The target is the flagellar protein FliT from a Rhodocyclaceae bacterium.

Target sequence: MNTLDDFEAMRGLSAGMLASARANDWERLTRLEHELANRRDALAAGPDHLAGLSRDECHRVGTIIREMQAHDHAIRQIVEPYLDSVRALLSRRARKRDLSRSYGAFAQSL

Starting minibinder sequence: MLRELLEEAKRYDTPRFRRIKRAKRELEEAIEAAGGRDPELIAQLFEVELILAIEVLAEILKEGREDADFYRRKFPGFA

This is the structural model for those sequences.
């Protein structure tokens, strides 16, 4: 398998991650990210295969890299508001518990 | 889904993750000491587990950005 085939496989994983985020499938999102990271690590550890690519193949790799960056941005636009909403909810519940505890302690001291 | 994210949390050993994991363990112990049926402690455990799961998702997003940065560094002609 050559370097372009590696990038095409990684593009597929990245696209699948975006689809998972759109479907709120956080388990699949996590699994696909691990597979993508494994392929990245293999690429980092292996020899530089770009020297054998044509101009057109190098251009395709660049397009794939930009697509994966766009997928990452889109995934964050979906996931970050969800995380913020859950964090806000949990912070409100924690403050409510703290107010009840503090108010009860104050009432006992009077 | 929550169970699988909680299993994934085992990969992370930052100070934030250690604090959340300690809180989870302490609540589990308190629930056991209370006979396993204290509704307030059970609700608190669920909340801590949800915090742990959403922090895993936050790490997944961070790892995705690091992957994108890796490609730019490894193949600089494609910036």
């Amino acid at each position: 398998m050559n370097t372009l085939d590696d990038f095409e496989a990684m593009r597929g994983l990245s696209a699948g991650m975006l689809a998972s985020a759109r479907a709120n499938d956080w388990e699949r999102l996590t699994r696909l990210e691990h597979e993508l990271a494994n392929r990245r690590d293999a690429l980092a550890a292996g020899p530089d295969h770009l020297a054998g690519l044509s101009r057109d193949e190098c251009h395709r790799v660049g397009t794939i890299i930009r697509e994966m960056q766009a997928h990452d941005h889109a995934i964050r636009q979906i996931v970050e508001p969800y995380l913020d909403s859950v964090r806000a909810l949990l912070s409100r519940r924690a403050r409510k518990r703290d107010l009840s505890r503090s108010y009860g302690a104050f009432a006992q001291s009077l | 889904m929550l169970r699988e994210l909680l299993e994934e949390a085992k990969r992370y050993d930052t100070p934030r993750f250690r604090r959340i994991k300690r809180a989870k363990r302490e609540l589990e112990e308190a629930i056991e000491a209370a006979g396993g049926r204290d509704p307030e402690l059970i609700a608190q455990l669920f909340e801590v587990e949800l915090i742990l799961a959403i922090e895993v998702l936050a790490e997944i997003l961070k790892e995705g950005r690091e992957d994108a940065d890796f490609y730019r560094r490894k193949f600089p002609g494609f910036a």

All structures and outcomes described here are computed predictions, and none rests on a measurement.

## Candidate 1: positions 74 and 75

Think of the binder mutations Lys74 to Gly and Phe75 to Val as a large downgrade to predicted binding relative to the parent, meaning the best design so far. In the parent, Phe75 lies against target Phe7, Leu43 and Leu50, while Lys74 only grazes target Ala44 and Gly46. The candidate cannot be placed reliably on FliT. Valine may be too short for this hydrophobic patch, and glycine may loosen the binder's third helix, but their effects are not separated.

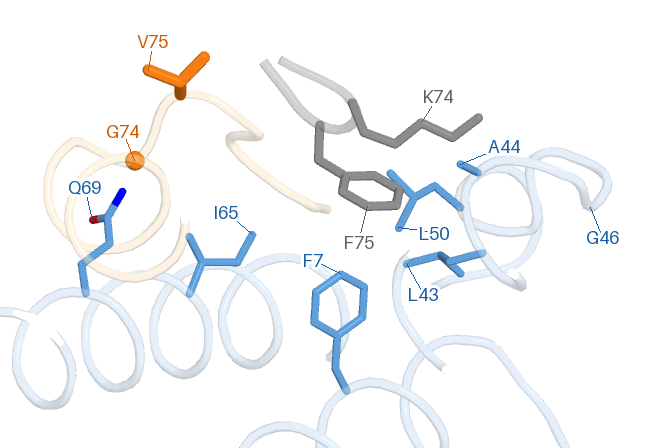
Lys74 to Gly and Phe75 to Val are overlaid on the parent's pose near target Phe7, Leu43 and Leu50, with old side chains gray, new ones orange and target residues blue. These views use one predicted model apiece and draw its polar contacts as dashes; the discussion ignores those that don't recur across predictions.

## Candidate 2: positions 8 and 74

Against the parent, Glu8 to Asp with Lys74 to Leu likely loses on predicted binding. Glu8, in the binder's first helix, contacts target Thr30 and hydrogen-bonds to target His34. The shorter aspartate might not reach them, and it also favors helices less. With no dependable model of the complex, however, the leucine could equally be responsible.

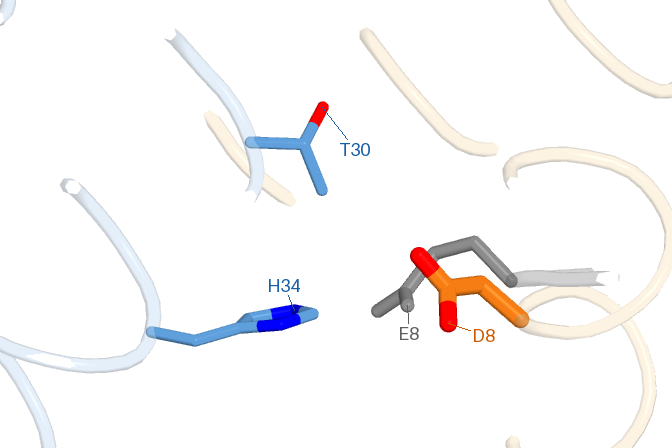
Glu8 to Asp is shown beside target Thr30 and His34.

## Candidate 3: positions 40 and 68

Glu40 to Gln with Ala68 to Tyr probably leaves the binder holding FliT about as tightly, according to the prediction. Alanine scarcely reaches target Gln69, whereas tyrosine hydrogen-bonds to it and also meets target Ile65. Gln40 gives up a marginal contact with target Arg97. Other contacts disappear, including that of binder Leu61 with target Arg76, which may offset the gains. The starting design remains the parent.

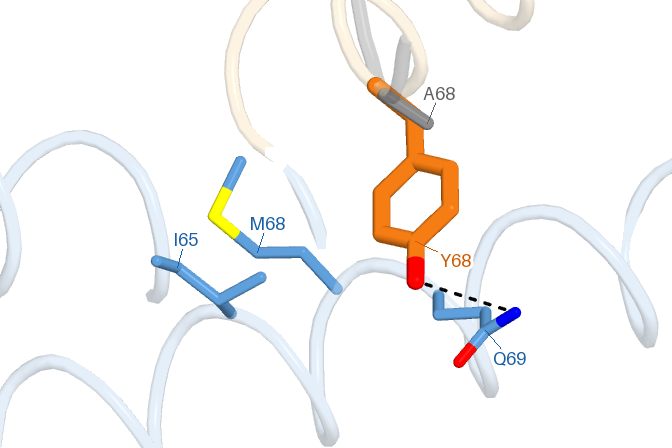
Ala68 to Tyr is shown with target Ile65, Met68 and Gln69.

## Candidate 4: positions 60 and 63

Once Ile60 to Arg and Glu63 to Asn are in the sequence, affinity is expected to be far lower. In the parent, Ile60 rests on target Thr30 and Glu33, and Glu63 sits close to that same acid. Removing this repulsion looks helpful in isolation, yet no credible bound arrangement emerges. One possibility is that a long, charged arginine cannot replace the compact packing of isoleucine.

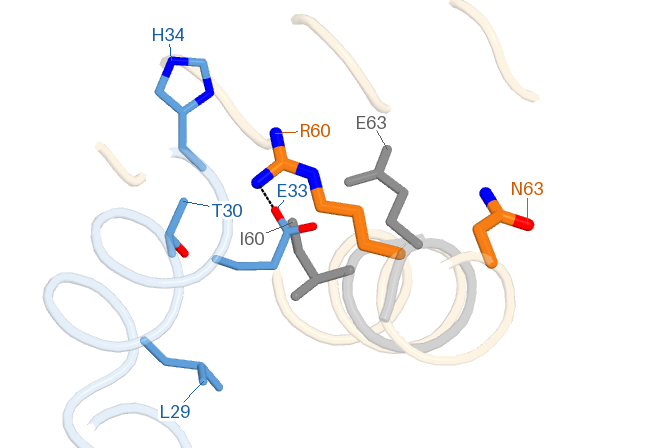
Ile60 to Arg and Glu63 to Asn appear near target Leu29, Thr30, Glu33 and His34.

## Candidate 5: positions 57 and 70

As a result of Leu57 to Phe and Phe70 to Val, much predicted affinity is lost. The parent's Leu57 fits against target Trp26 and Leu83, and its Phe70 covers target Arg40 and Ala44. The candidate's placement is uncertain. Both positions stay hydrophobic, which points to shape as the problem: the new ring may crowd one site, or valine may underfill the other.

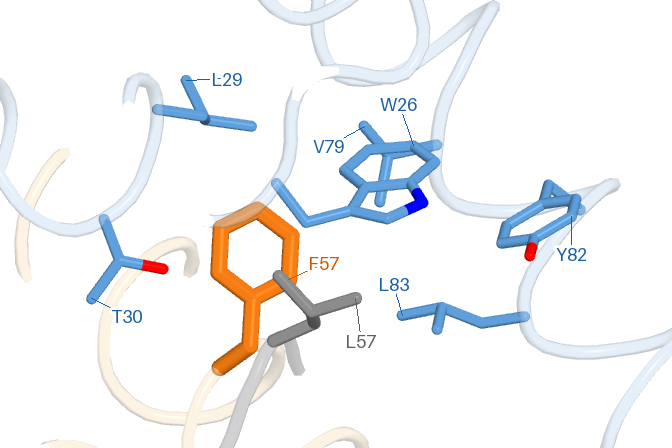
Leu57 to Phe is drawn among target Trp26, Val79, Tyr82 and Leu83.

## Candidate 6: position 78

Phe78 to Gly, in the binder's terminal loop, is predicted to disfavor binding. The parent's ring spans target Leu50, Cys58, Val61, Gly62 and Ile65, and without it the complex is not modelled convincingly. Glycine both removes the side chain and frees the backbone, so the cost could come from lost packing, added flexibility or both.

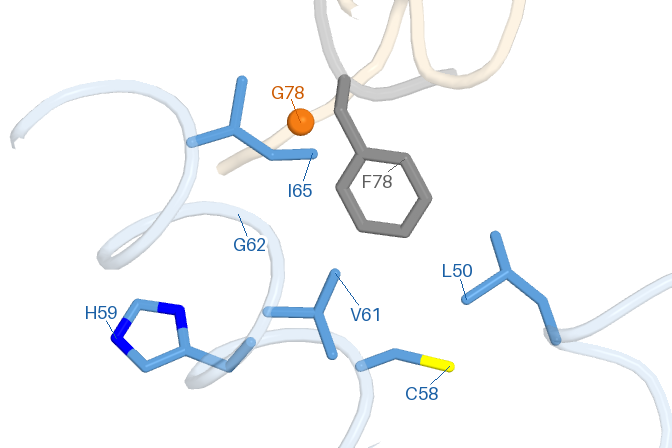
Phe78 to Gly is shown against target Leu50, Cys58, Val61, Gly62 and Ile65.

## Candidate 7: positions 46 and 67

Phe46 to Glu with Asp67 to Arg can be regarded as a large upgrade to predicted binding. Asp67, in the binder's third helix, forms a salt bridge with target Arg40 but lies near the like charge of target Glu33. Arginine instead pairs with target Glu33 and Asp72 and leans on target Leu36, plausibly turning repulsion into attraction.

Neither residue at binder position 46 contacts FliT consistently in this comparison, so arginine is the likelier contributor, although the pair does not isolate it. The first helix also adjusts, with binder Glu8 losing its hydrogen bond to target His34. Both mutations pass into the new parent.

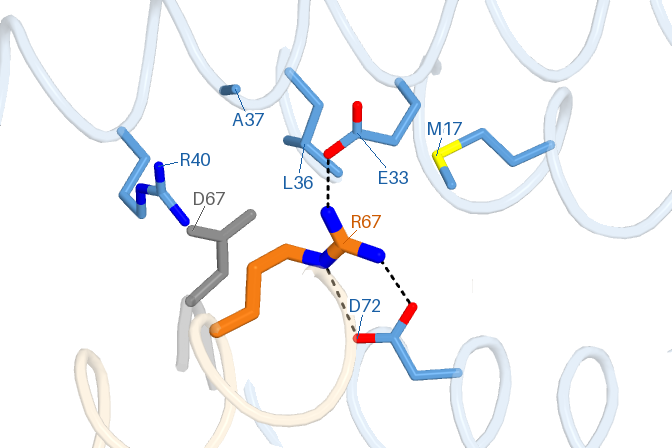
Asp67 to Arg appears with target Glu33, Leu36, Arg40 and Asp72.

## Candidate 8: position 78

Against the new parent, Phe78 to Glu likely ties on predicted binding. Glutamate keeps the contact with target Gly62 and a backbone hydrogen bond to target Arg66, while shedding the ring's other packing. An aromatic side chain thus seems dispensable here. The earlier loss with glycine may reflect flexibility, or a greater reliance on this loop in the starting design. The parent keeps Phe78.

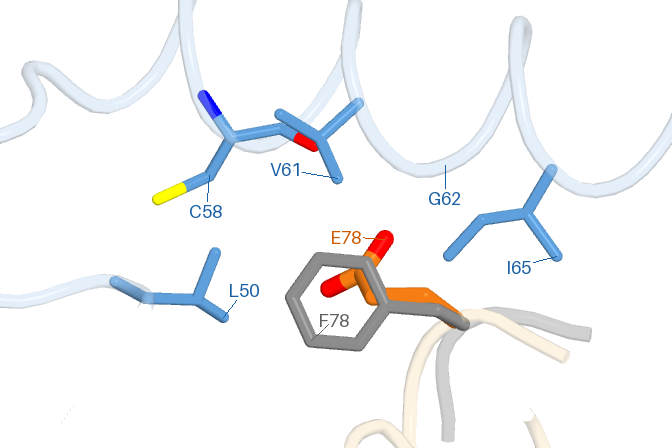
Phe78 to Glu is drawn near target Leu50, Val61, Gly62 and Ile65.

## Candidate 9: position 71

Tyr71 to Phe probably leaves modelled binding about as tight as before. Either ring contacts target Ile65 and Met68, and phenylalanine exchanges target Gln69 for target Phe7 and Met10. The hydroxyl therefore appears to add little in these largely nonpolar surroundings. The mutation is not carried forward.

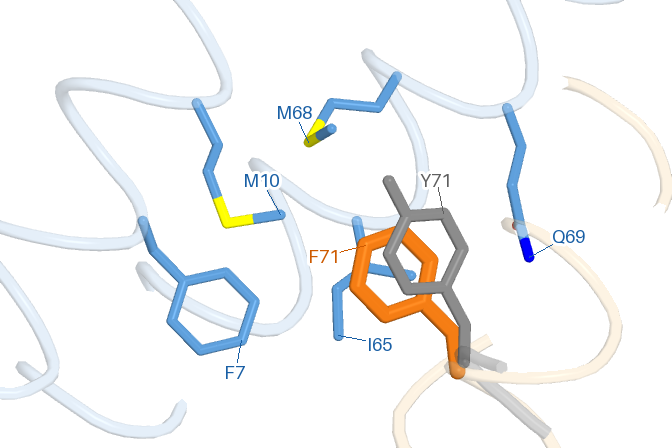
Tyr71 to Phe is shown among target Phe7, Met10, Ile65, Met68 and Gln69.

## Candidate 10: position 47

With Glu47 to Asp in the sequence, computed affinity is essentially unchanged. The shorter acid still touches target Leu90 and forms salt bridges with target Arg93 and Arg97, although it no longer packs against Arg93. These flexible arginines presumably accommodate the difference in reach. Glu47 stays in the parent.

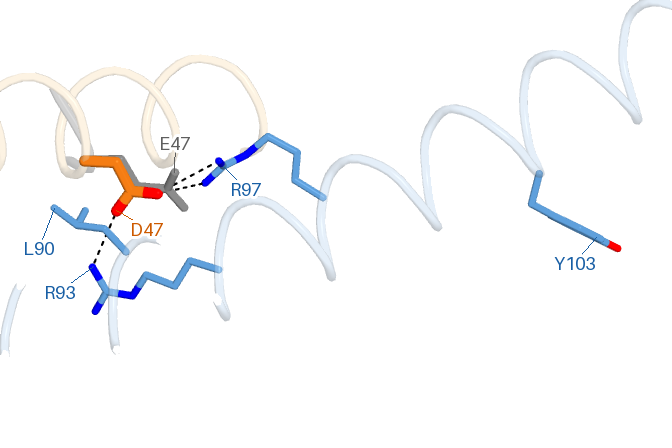
Glu47 to Asp appears beside target Leu90, Arg93 and Arg97.

## Candidate 11: position 64

Gly64 to Arg results in a large loss of predicted affinity. Glycine, in the binder's third helix, only brushes target Asp72. Arginine reaches target Met17 and Ile75, hydrogen-bonds to target Ser14, and forms salt bridges with target Glu33 and Asp72.

These apparently favorable contacts do not explain the result. Binder Arg67 already pairs with the same acids in the parent, so the arginines may compete. The added bulk may also displace the binder, whose N-terminal residues lose contacts with target Trp26 and Tyr82.

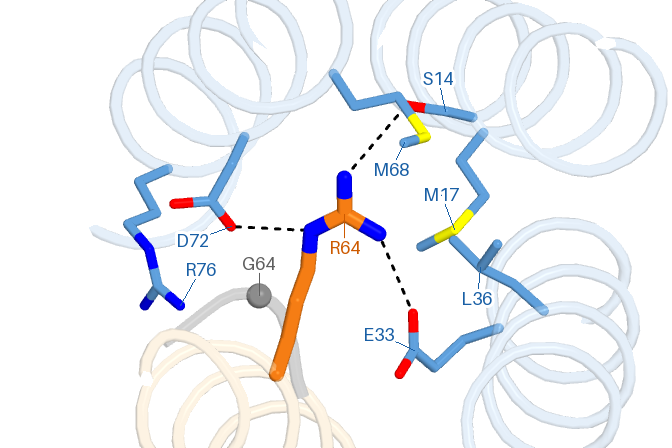
Gly64 to Arg is drawn with target Ser14, Met17, Glu33 and Asp72.

## Candidate 12: position 67

Within the binding region, Arg67 to Val strongly disfavors predicted binding. Valine is short and uncharged, unable to reproduce the salt bridges to target Glu33 and Asp72, and the candidate has no well-defined position on FliT. This single mutation isolates the value of Arg67. Together with the aspartate of the starting design, it suggests that the site prefers a long, positive side chain.

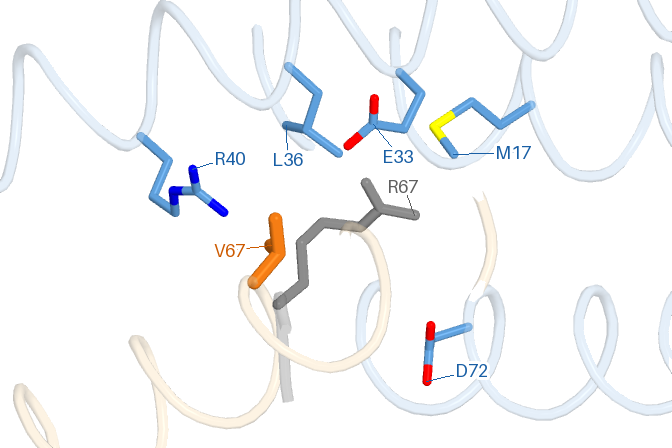
Arg67 to Val is shown near target Glu33, Leu36 and Asp72.

## Candidate 13: positions 11 and 74

Think of Arg11 to Asn with Lys74 to Trp as an upgrade to predicted binding. The parent's Arg11 pairs with target Glu27 but also approaches the positive target Arg31; asparagine makes no persistent contact in this model. Tryptophan lies on target Ala44, as lysine does. Further away, binder Glu40 gains a salt bridge with target Arg97, and binder Leu50 reaches target Leu89.

Relief of repulsion and a broader nonpolar surface are both reasonable explanations, and neither mutation can be credited alone. This candidate becomes the parent.

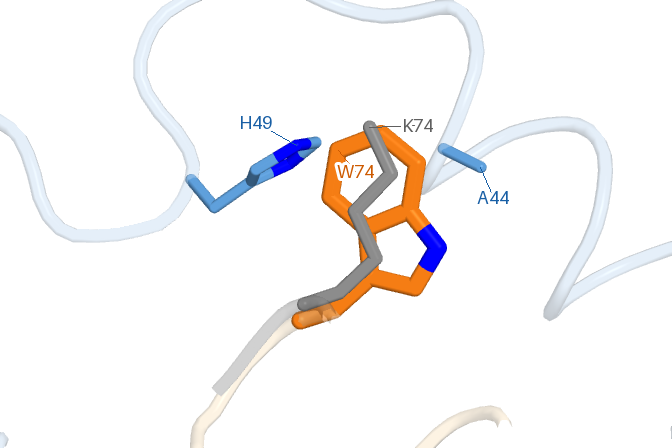
Lys74 to Trp appears beside target Ala44 and His49.

## Candidate 14: position 8

Against this parent, Glu8 to Ala likely wins on predicted binding. Alanine preserves the packing against target Trp26 and Glu27 while giving up a hydrogen bond to target Thr30. Nearby, binder Glu7 now touches target Glu27, and binder Asn11 hydrogen-bonds to that residue's backbone.

A small, neutral, helix-favoring residue may let the first helix settle beside the acidic Glu27. That reading is compatible with the poorer showing of Asp8, which retains the charge, though it is tested only alongside another mutation. Ala8 is carried forward.

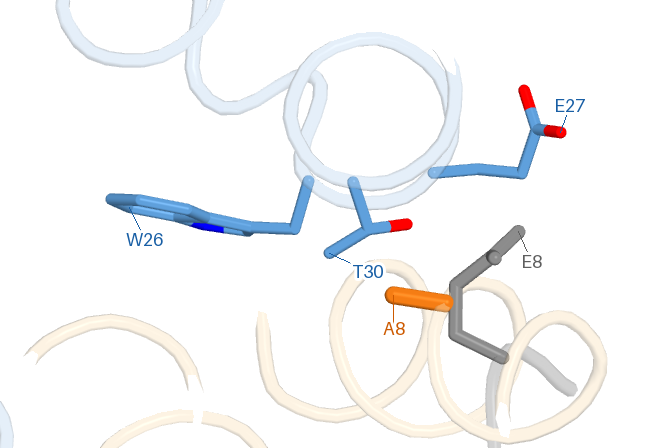
Glu8 to Ala is drawn with target Trp26, Glu27 and Thr30.

## Candidate 15: position 47

Glu47 to Lys probably leaves the binder attached about as tightly, as modelled. Lysine forfeits the salt bridge to target Arg97 but keeps contact with target Leu90 and lies along target Arg93. Glutamate, aspartate and lysine all touch Leu90 and fare similarly, suggesting that charge matters little at this position. The parent is retained.

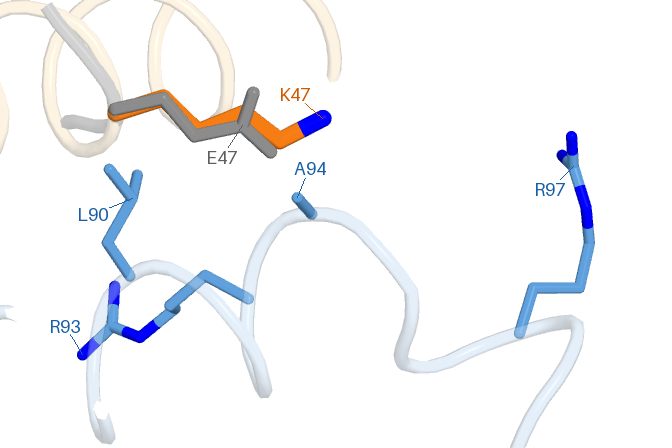
Glu47 to Lys is shown near target Leu90, Arg93, Ala94 and Arg97.

## Candidate 16: positions 40 and 63

Once Glu40 to Gln and Glu63 to Asn are introduced, expected affinity is about the same. Gln40 loses the salt bridges to target Arg97 and Arg101, while Asn63 replaces repulsion from target Glu33 with a hydrogen bond. The effects may cancel, or both may be small. Tolerance of Asn63 here implicates Ile60 to Arg in the loss of candidate 4, although the parents differ. Neither mutation is kept.

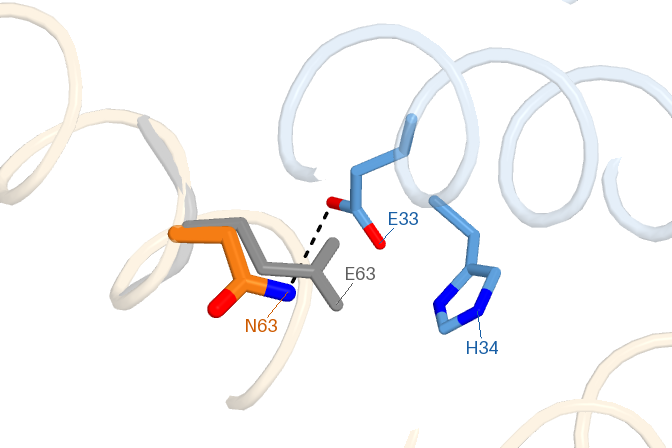
Glu63 to Asn appears with target Glu33 and His34.

## The resulting design and the preferences of FliT

Candidate 14 is the best design overall, with a confidently modelled interface and predicted binding far better than that of the start. It carries Glu8 to Ala, Arg11 to Asn, Phe46 to Glu, Asp67 to Arg and Lys74 to Trp.

Final sequence: MLRELLEAAKNYDTPRFRRIKRAKRELEEAIEAAGGRDPELIAQLEEVELILAIEVLAEILKEGRERADFYRRWFPGFA

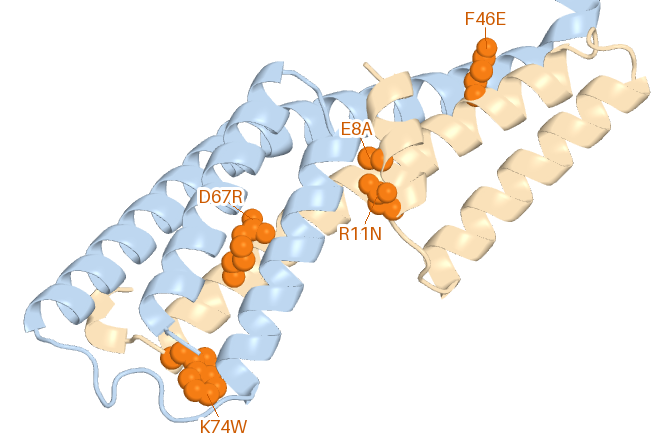
The whole final complex shows the target in pale blue and the binder in pale orange, with side chains that differ from the start as orange spheres.

The predictions most clearly favor arginine at binder position 67, facing target Glu33 and Asp72, and alanine at position 8, against target Trp26 and Glu27. They also favor Asn11 and Trp74 as a pair. Hydrophobic residues supply much of the remaining interface. Binder Leu50, Ile51 and Ile54, all untested, meet the target helix around Leu90, while binder Leu57 contacts target Val79, Tyr82 and Leu83. Binder Ile60 rests on target Trp26 and Leu29, and binder Phe75 on target Phe7 and Leu50.

Paired mutations argue for keeping aliphatic side chains at binder positions 57 and 60 and aromatic ones at 70 and 75. There is more latitude at 47, which accepts either charge, at 71, which accepts tyrosine or phenylalanine, and at 78, which accepts glutamate. The predictions disfavor valine at 67, arginine in place of the small Gly64 and, at least in the starting design, glycine at 78.